Scientist: What stands out at this site on the bacterial addiction module antidote protein?

Colleague: A glutamate on one of its helices, which several side chains of the starting nanobody reach at once. The structures and outcomes we discuss are computed by a structural model and remain unverified by measurement.

Scientist: The target sequence is: MSQVLEDGDNDELIRSLGHIAKAKGMAVVAKDSGLGRESLYKALSPGSQPRFETITKVINALGLKISIHT

The starting nanobody, numbered sequentially along its chain, is: QVQLVESGGGVVQPGRSLRLSCAASGSTFNSISMGWYRQAPGKQRELVASIHTIDGRINYADSVKGRFTISRDNSKNTMYLQMNSLKPEDTAVYYCYALLLEEAPGGPAYLSFYWGQGTQVTVSS

Predicted complex (target, then binder):
Amino acid sequence: MSQVLEDGDNDELIRSLGHIAKAKGMAVVAKDSGLGRESLYKALSPGSQPRFETITKVINALGLKISIHT
Amino acid sequence: QVQLVESGGGVVQPGRSLRLSCAASGSTFNSISMGWYRQAPGKQRELVASIHTIDGRINYADSVKGRFTISRDNSKNTMYLQMNSLKPEDTAVYYCYALLLEEAPGGPAYLSFYWGQGTQVTVSS
Repeated sequence: MSQVLEDGDNDELIRSLGHIAKAKGMAVVAKDSGLGRESLYKALSPGSQPRFETITKVINALGLKISIHT
Repeated sequence: QVQLVESGGGVVQPGRSLRLSCAASGSTFNSISMGWYRQAPGKQRELVASIHTIDGRINYADSVKGRFTISRDNSKNTMYLQMNSLKPEDTAVYYCYALLLEEAPGGPAYLSFYWGQGTQVTVSS
């Protein structure tokens, strides 16, 4: 369950968040997440390994919740 | 709700091919990503291949590039992983997943991960 969020398989989550953030506007997401613009771009870069707190801030700034179904 | 069922796993010799199928029940039209992960015994689950539905981008793990091909057949609500030139290192349980952006009326949107139960692939002489 938490394996998707805590293991080395975060790449797809980060990539998906990047797509959503671009659609909403990176400047808006940076402001709403409390991240600097450069920090947001780095955190959402393919292959990055952002901290869980950073991922959570982006998710919250996008107005999203996470659910996992098996 | 969405349910995913993998099929097509089996035992094959090195150098041979397999095609995995992931049949989805329920609507996946609002998916943002679909793809395959695998997990070998004692290892973490790793991304194998993904399709981003909105822009059609496909990503592969470096270890499978040139050997594996992901595709979708929307008319059958089914995703495939063609695995060529299989190696012993490809031995794992393969899981399909779908990541959906689900909205509740009047509520928050969810990033919902749906996982299949897995299909075993064993590459051994």

How do they meet?

Colleague: The binder's Ser33, Ser50 and His52 hydrogen-bond to that glutamate, target Glu12. The binder's CDR3 runs alongside a target strand, pairing backbones at Lys65, Ser67 and His69.

Scientist: What does E103R do in CDR3?

Colleague: Predicted affinity is essentially unchanged, so the starting design remains the parent, our best so far. Neither side chain steadily touches the target, which probably explains why reversing the charge matters so little.

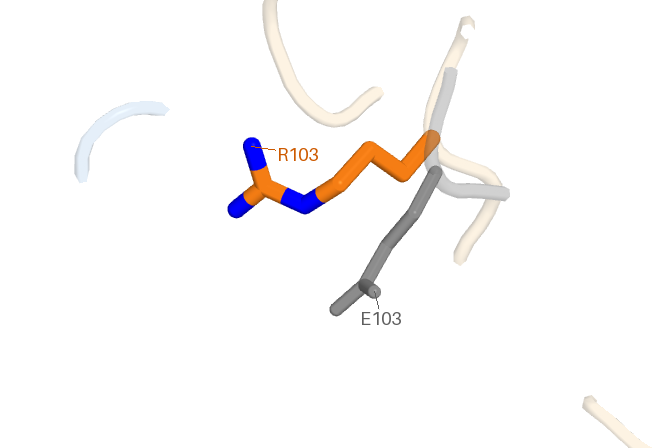
E103R, with the old side chain gray and the new orange; target residues would be blue, but none is near enough to draw. Only one of the repeated predictions is pictured each time, with dashes for its possible hydrogen bonds; only those that persist from model to model count as bonds in the text.

Scientist: And P108Q, also in CDR3?

Colleague: Predicted affinity increases, and this becomes the parent. Proline rests against target Lys65. Glutamine keeps that contact and adds a hydrogen bond to the backbone of target Gly63, which proline cannot donate. That plausibly secures this end of the paired strand, although binder Ser33 loses its bond to Glu12.

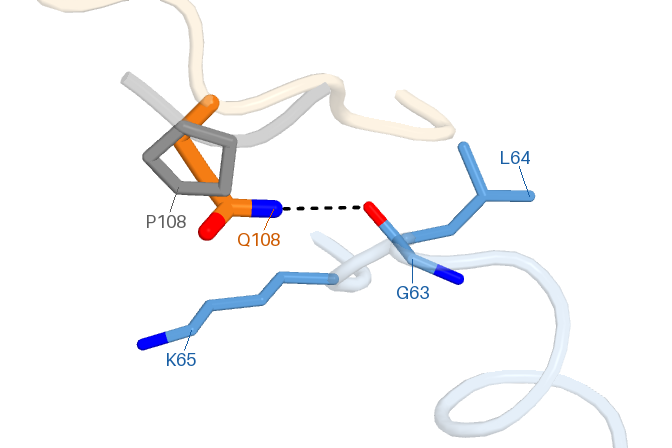
P108Q beside target Gly63, Leu64 and Lys65.

Scientist: What about E102R with Y114P in CDR3?

Colleague: The modelled interface deteriorates sharply, and both are dropped. The binder can no longer be placed reliably. Its Glu102 has no steady contact in the parent, whereas Tyr114 lies against target His69. Proline may disrupt the strand there, but neither mutation is isolated.

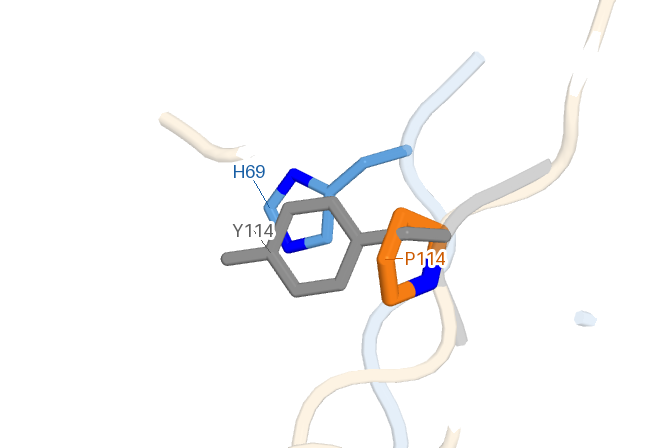
Y114P laid onto the parent's pose, near target His69.

Scientist: Next, Y97W and L111G, again in CDR3?

Colleague: This is a far poorer predicted binder, so the parent stays. Its position on the target becomes uncertain. In the parent, Tyr97 touches target Glu12, and Leu111 nestles against target Leu17, Leu64 and Ile66. Glycine would leave that hydrophobic patch uncovered, though the bulky tryptophan could contribute too.

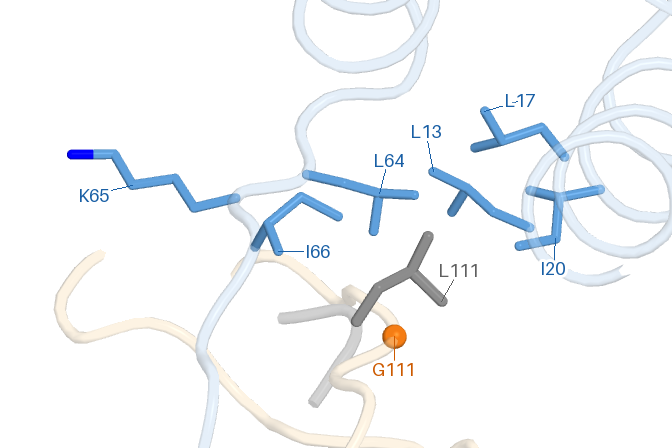
L111G laid onto the parent's pose, near target Leu17, Leu64 and Ile66.

Scientist: How does S50G in CDR2 fare with Y110I in CDR3?

Colleague: Predicted affinity decreases, and neither is kept. Glycine loses serine's hydrogen bond to target Glu12, while isoleucine touches target Ser67 instead of tyrosine's partner, Lys65. Binder Leu111 also loses some hydrophobic contact, so either side of the interface could be responsible.

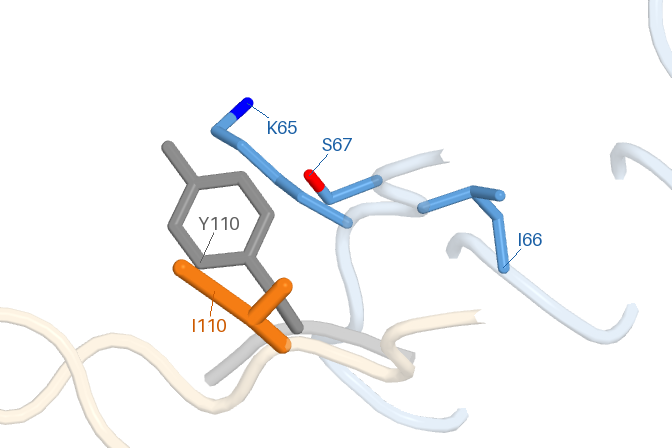
Y110I beside target Lys65, Ile66 and Ser67.

Scientist: And R57Y in CDR2 with A109R in CDR3?

Colleague: The modelled interface improves, and both carry forward. Binder Arg57 has no steady partner, but tyrosine lies against target Arg15, where an aromatic ring may suit better than another positive charge. Arg109 preserves alanine's backbone bond to target Lys65 and also reaches Leu64. Either gain could matter.

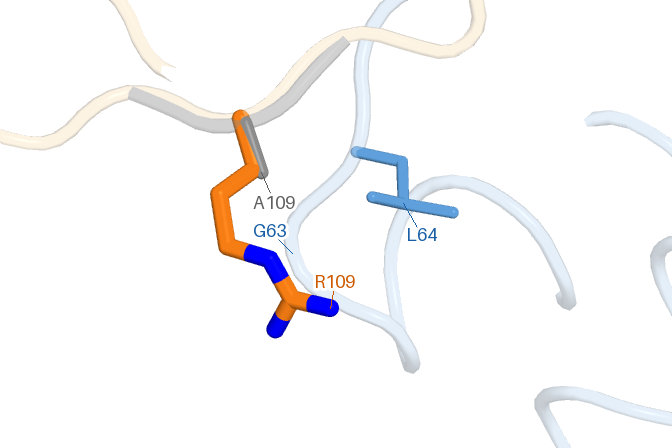
A109R beside target Gly63 and Leu64.

Scientist: What follows from I32L and S33N in CDR1, plus H52N in CDR2?

Colleague: They give a better predicted binder and a new parent. Leu32 touches target Ser16, as isoleucine does. Asn33 hydrogen-bonds to target Glu12, which serine only grazes, while Asn52 gives up histidine's bond to Glu12 and stays against Arg15. The longer reach at 33 may help, but the credit belongs to the set.

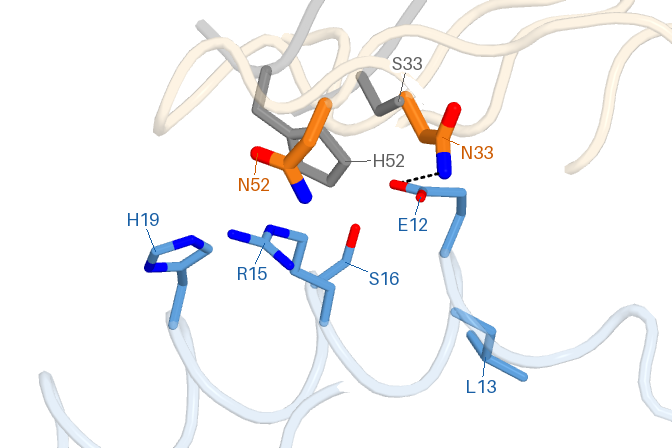
H52N and S33N near target Glu12, Arg15 and Ser16.

Scientist: Now S50Y in CDR2, with Y110R and Y114K in CDR3?

Colleague: Predicted affinity decreases steeply, and the parent stands. Tyr50 adds a hydrogen bond to target Asp11, and Arg110 and Lys114 still touch target Lys65 and His69. However, binder Ser112 loses its bond to Ser67, and Trp115 leaves Thr70. Replacing rings with positive charges, one beside a lysine, may unsettle the strand, or Tyr50 may crowd the helix.

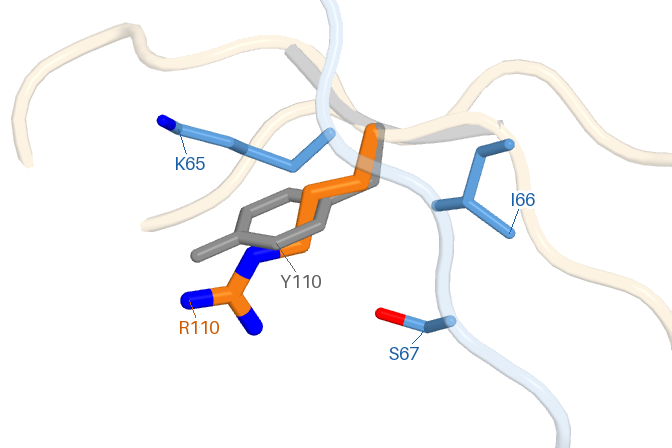
Y110R beside target Lys65, Ile66 and Ser67.

Scientist: What about M34V in CDR1 and F113Y in CDR3?

Colleague: Predicted affinity increases, and both join the parent. Tyr113 keeps phenylalanine's backbone bonds and its contact with target Ile68, while trading Ile66 for Val4. Binder Asn33 shifts its bonding to target Ser16 and the Glu12 backbone. Position 34 has no steady target contact either way, though an indirect effect is possible.

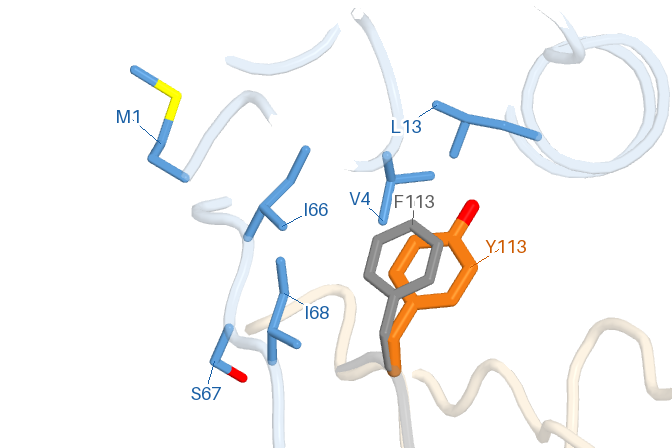
F113Y among target Val4, Leu13, Ile66 and Ile68.

Scientist: And N33Y in CDR1?

Colleague: The modelled interface deteriorates, so asparagine stays. Tyrosine leans on target Glu12 and Arg15 but loses the hydrogen bonds to Ser16 and the Glu12 backbone. A compact polar group seems to fit this helix face better than a large ring.

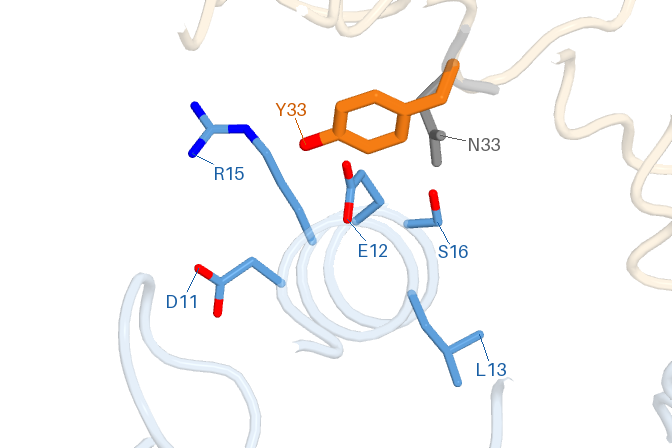
N33Y near target Glu12, Arg15 and Ser16.

Scientist: What does E103R do on this parent?

Colleague: Predicted affinity holds about level, and it is not adopted. Position 103 still lacks a steady partner, although binder Asp55 now touches target Arg15.

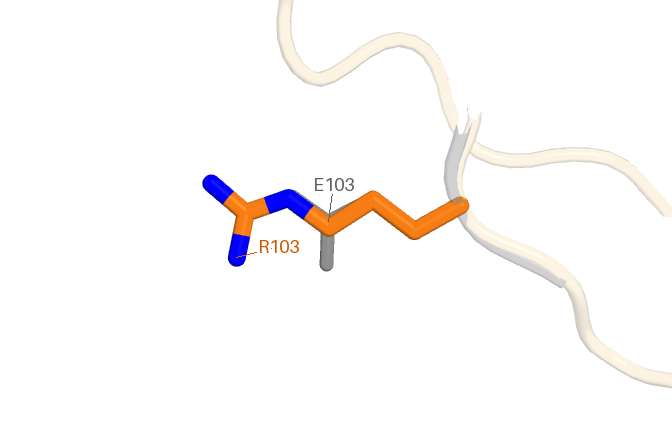
E103R, with no target residue close enough to draw.

Scientist: How about Y113R in CDR3?

Colleague: It is a poorer predicted binder, so tyrosine remains. Arginine keeps the backbone pairing and forms a salt bridge with target Glu12, but loses contact with Ile68, while binder Asn33 loses its hydrogen bonds. The charge pair apparently cannot repay those losses.

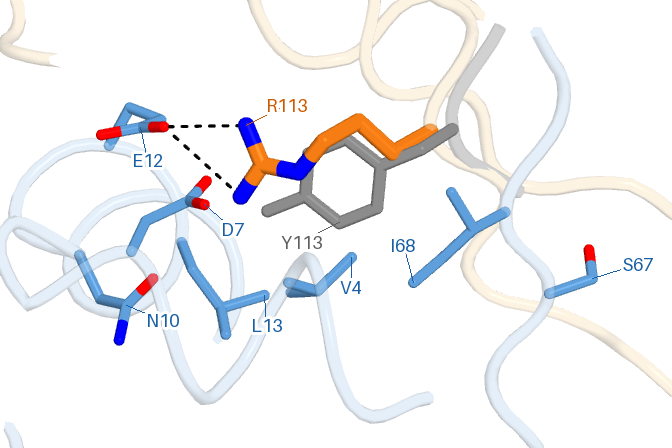
Y113R near target Val4, Glu12 and Ile68.

Scientist: And Y97E, at the base of CDR3?

Colleague: Predicted affinity increases, making this the parent. Tyrosine only brushes target Glu12, and glutamate has no steady target contact, so direct contacts do not explain it. Removing the ring may let the interface settle: binder Leu47 and Asn59 now engage Glu12 and Tyr113 reaches Ile66, though Asn33 loses its hydrogen bonds.

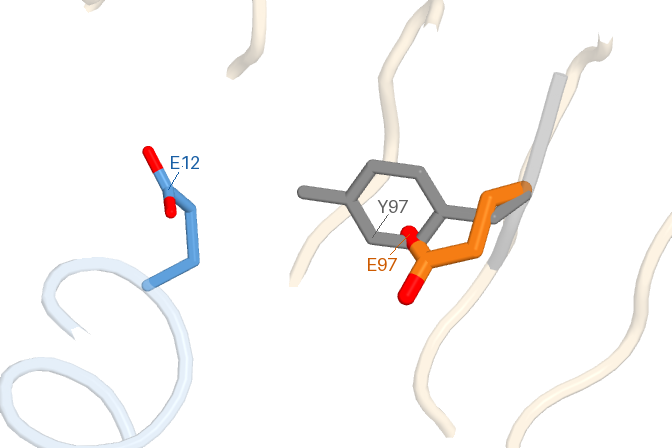
Y97E near target Glu12.

Scientist: What about N30S in CDR1 with A104G in CDR3?

Colleague: The modelled interface is about as good as before, and the parent is retained. Neither position holds a contact with the target, before or after.

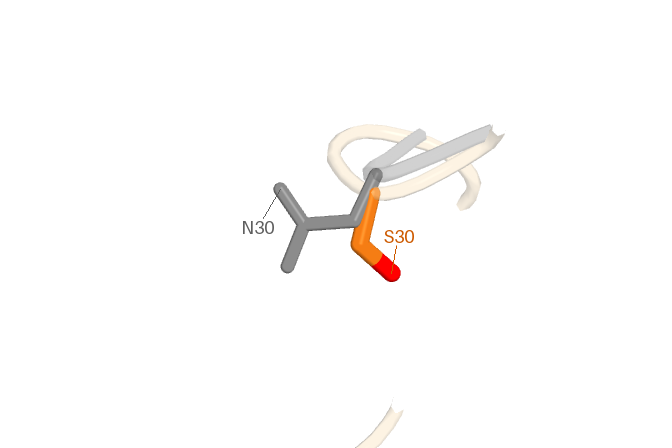
N30S, with no target residue near enough to show.

Scientist: Then Y113L and Y114F in CDR3?

Colleague: Predicted affinity decreases, and both tyrosines stay. Leu113 keeps the backbone bonds and touches target Ile68, but misses Val4 and Ile66. Phe114 still lies against target His69. The reduced coverage at 113 is the likelier cause, though the lost hydroxyl at 114 may count.

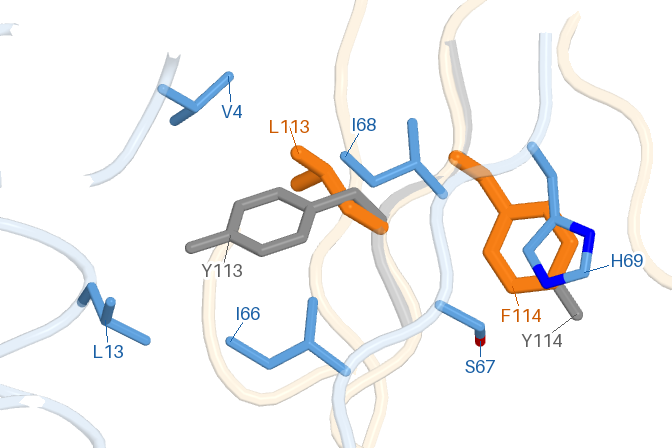
Y113L and Y114F near target Val4, Ile66, Ile68 and His69.

Scientist: And A104G alone?

Colleague: Predicted affinity hardly moves, so alanine stays. Neither residue engages the target, and the methyl group seems dispensable.

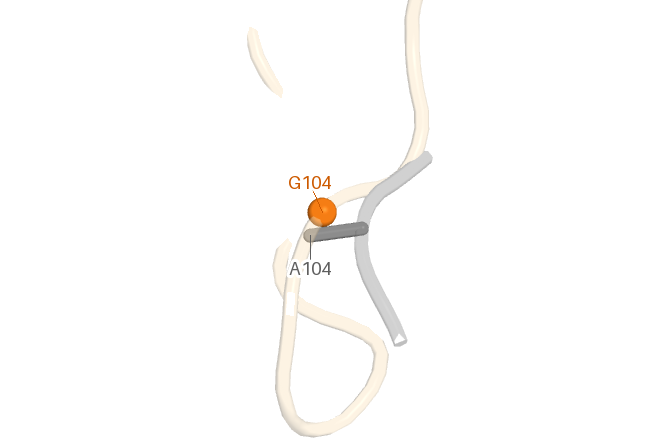
A104G, with no target residue within drawing range.

Scientist: What happens with Y57E in CDR2 and Y114N in CDR3?

Colleague: The modelled interface deteriorates greatly, and both are discarded. The tyrosines lie against target Arg15 and His69, which their replacements scarcely reach. Glu57 forms no salt bridge despite its charge, and binder Asp55 loses its own to Arg15. Broad rings probably suit these flat side chains, though the two losses cannot be separated.

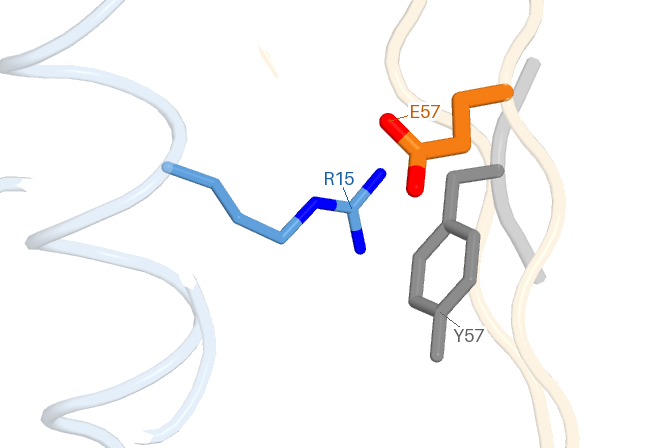
Y57E beside target Arg15.

Scientist: And E103R in this background?

Colleague: It is a comparable predicted binder, leaving the parent unchanged. Once again, neither charge finds a target partner.

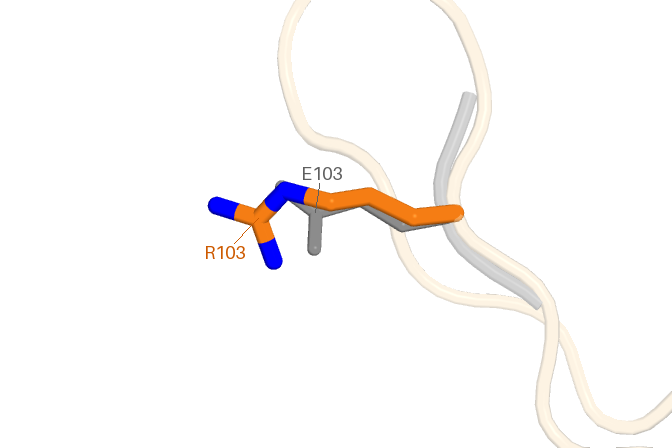
E103R, with no target residue nearby to draw.

Scientist: How do S50R and I54D in CDR2 fare with L111I in CDR3?

Colleague: Predicted affinity decreases, so none is kept. Arg50 forms a salt bridge with target Asp9 but loses serine's hydrogen bond to Glu12. Asp54 adds bonds to target Arg15 and His19, where isoleucine simply touches His19. Ile111 gains target Leu13 and Leu17 but loses Ile59. Binder Glu97 also ends up near Glu12, and that repulsion may offset the new bonds.

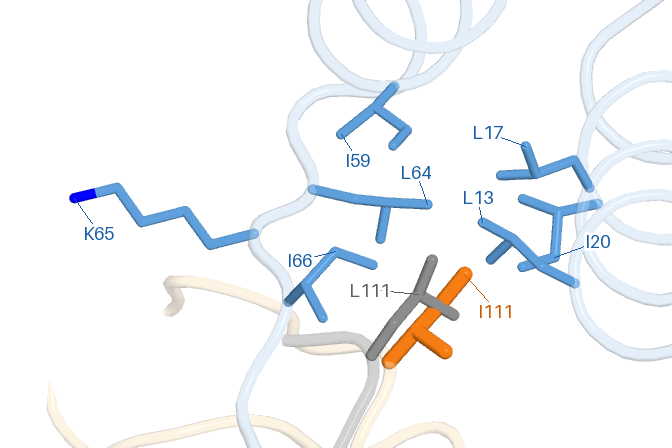
L111I among target Leu13, Leu17, Ile59, Leu64 and Ile66.

Scientist: Which design comes out best overall?

Colleague: The parent from the Y97E step, which also carries I32L, S33N, M34V, H52N, R57Y, P108Q, A109R and F113Y. It is a far better predicted binder than the start, with a confidently modelled interface.

Its sequence is: QVQLVESGGGVVQPGRSLRLSCAASGSTFNSLNVGWYRQAPGKQRELVASINTIDGYINYADSVKGRFTISRDNSKNTMYLQMNSLKPEDTAVYYCEALLLEEAPGGQRYLSYYWGQGTQVTVSS

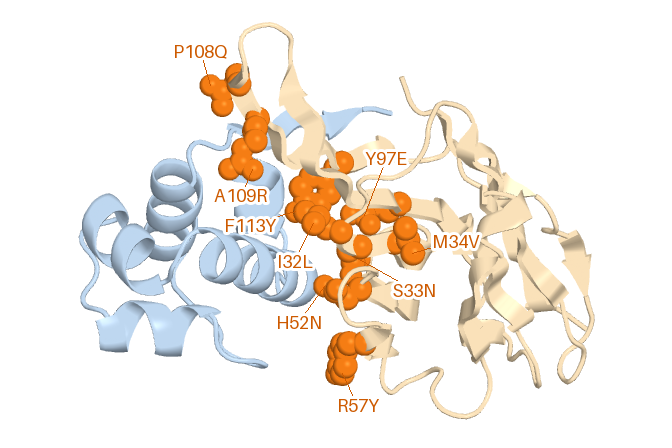
The final complex, with the target pale blue, the binder pale orange and side chains that differ from the start as orange spheres.

Scientist: So what does this target want from a binder?

Colleague: The predictions favor a CDR3 strand paired with target Lys65, Ser67 and His69. Along it, they favor binder Gln108 bonding to the target backbone, Arg109 against Leu64, Leu111 in the hydrophobic patch, and Tyr113 covering Val4, Ile66 and Ile68. Tyrosines at 110 and 114 look worth keeping, though they change only alongside other mutations.

On the helix, they favor small polar binder residues at 33, 50 and 59 around target Glu12, with Asp55 and Tyr57 against Arg15. Glutamate does better than tyrosine at binder position 97, apparently indirectly, while the changes at 30, 103 and 104 matter little.

The predictions argue against a large ring at 33 and, less directly, against proline or glycine within the paired strand. They also discourage trading hydrophobic contact or existing hydrogen bonds for a salt bridge.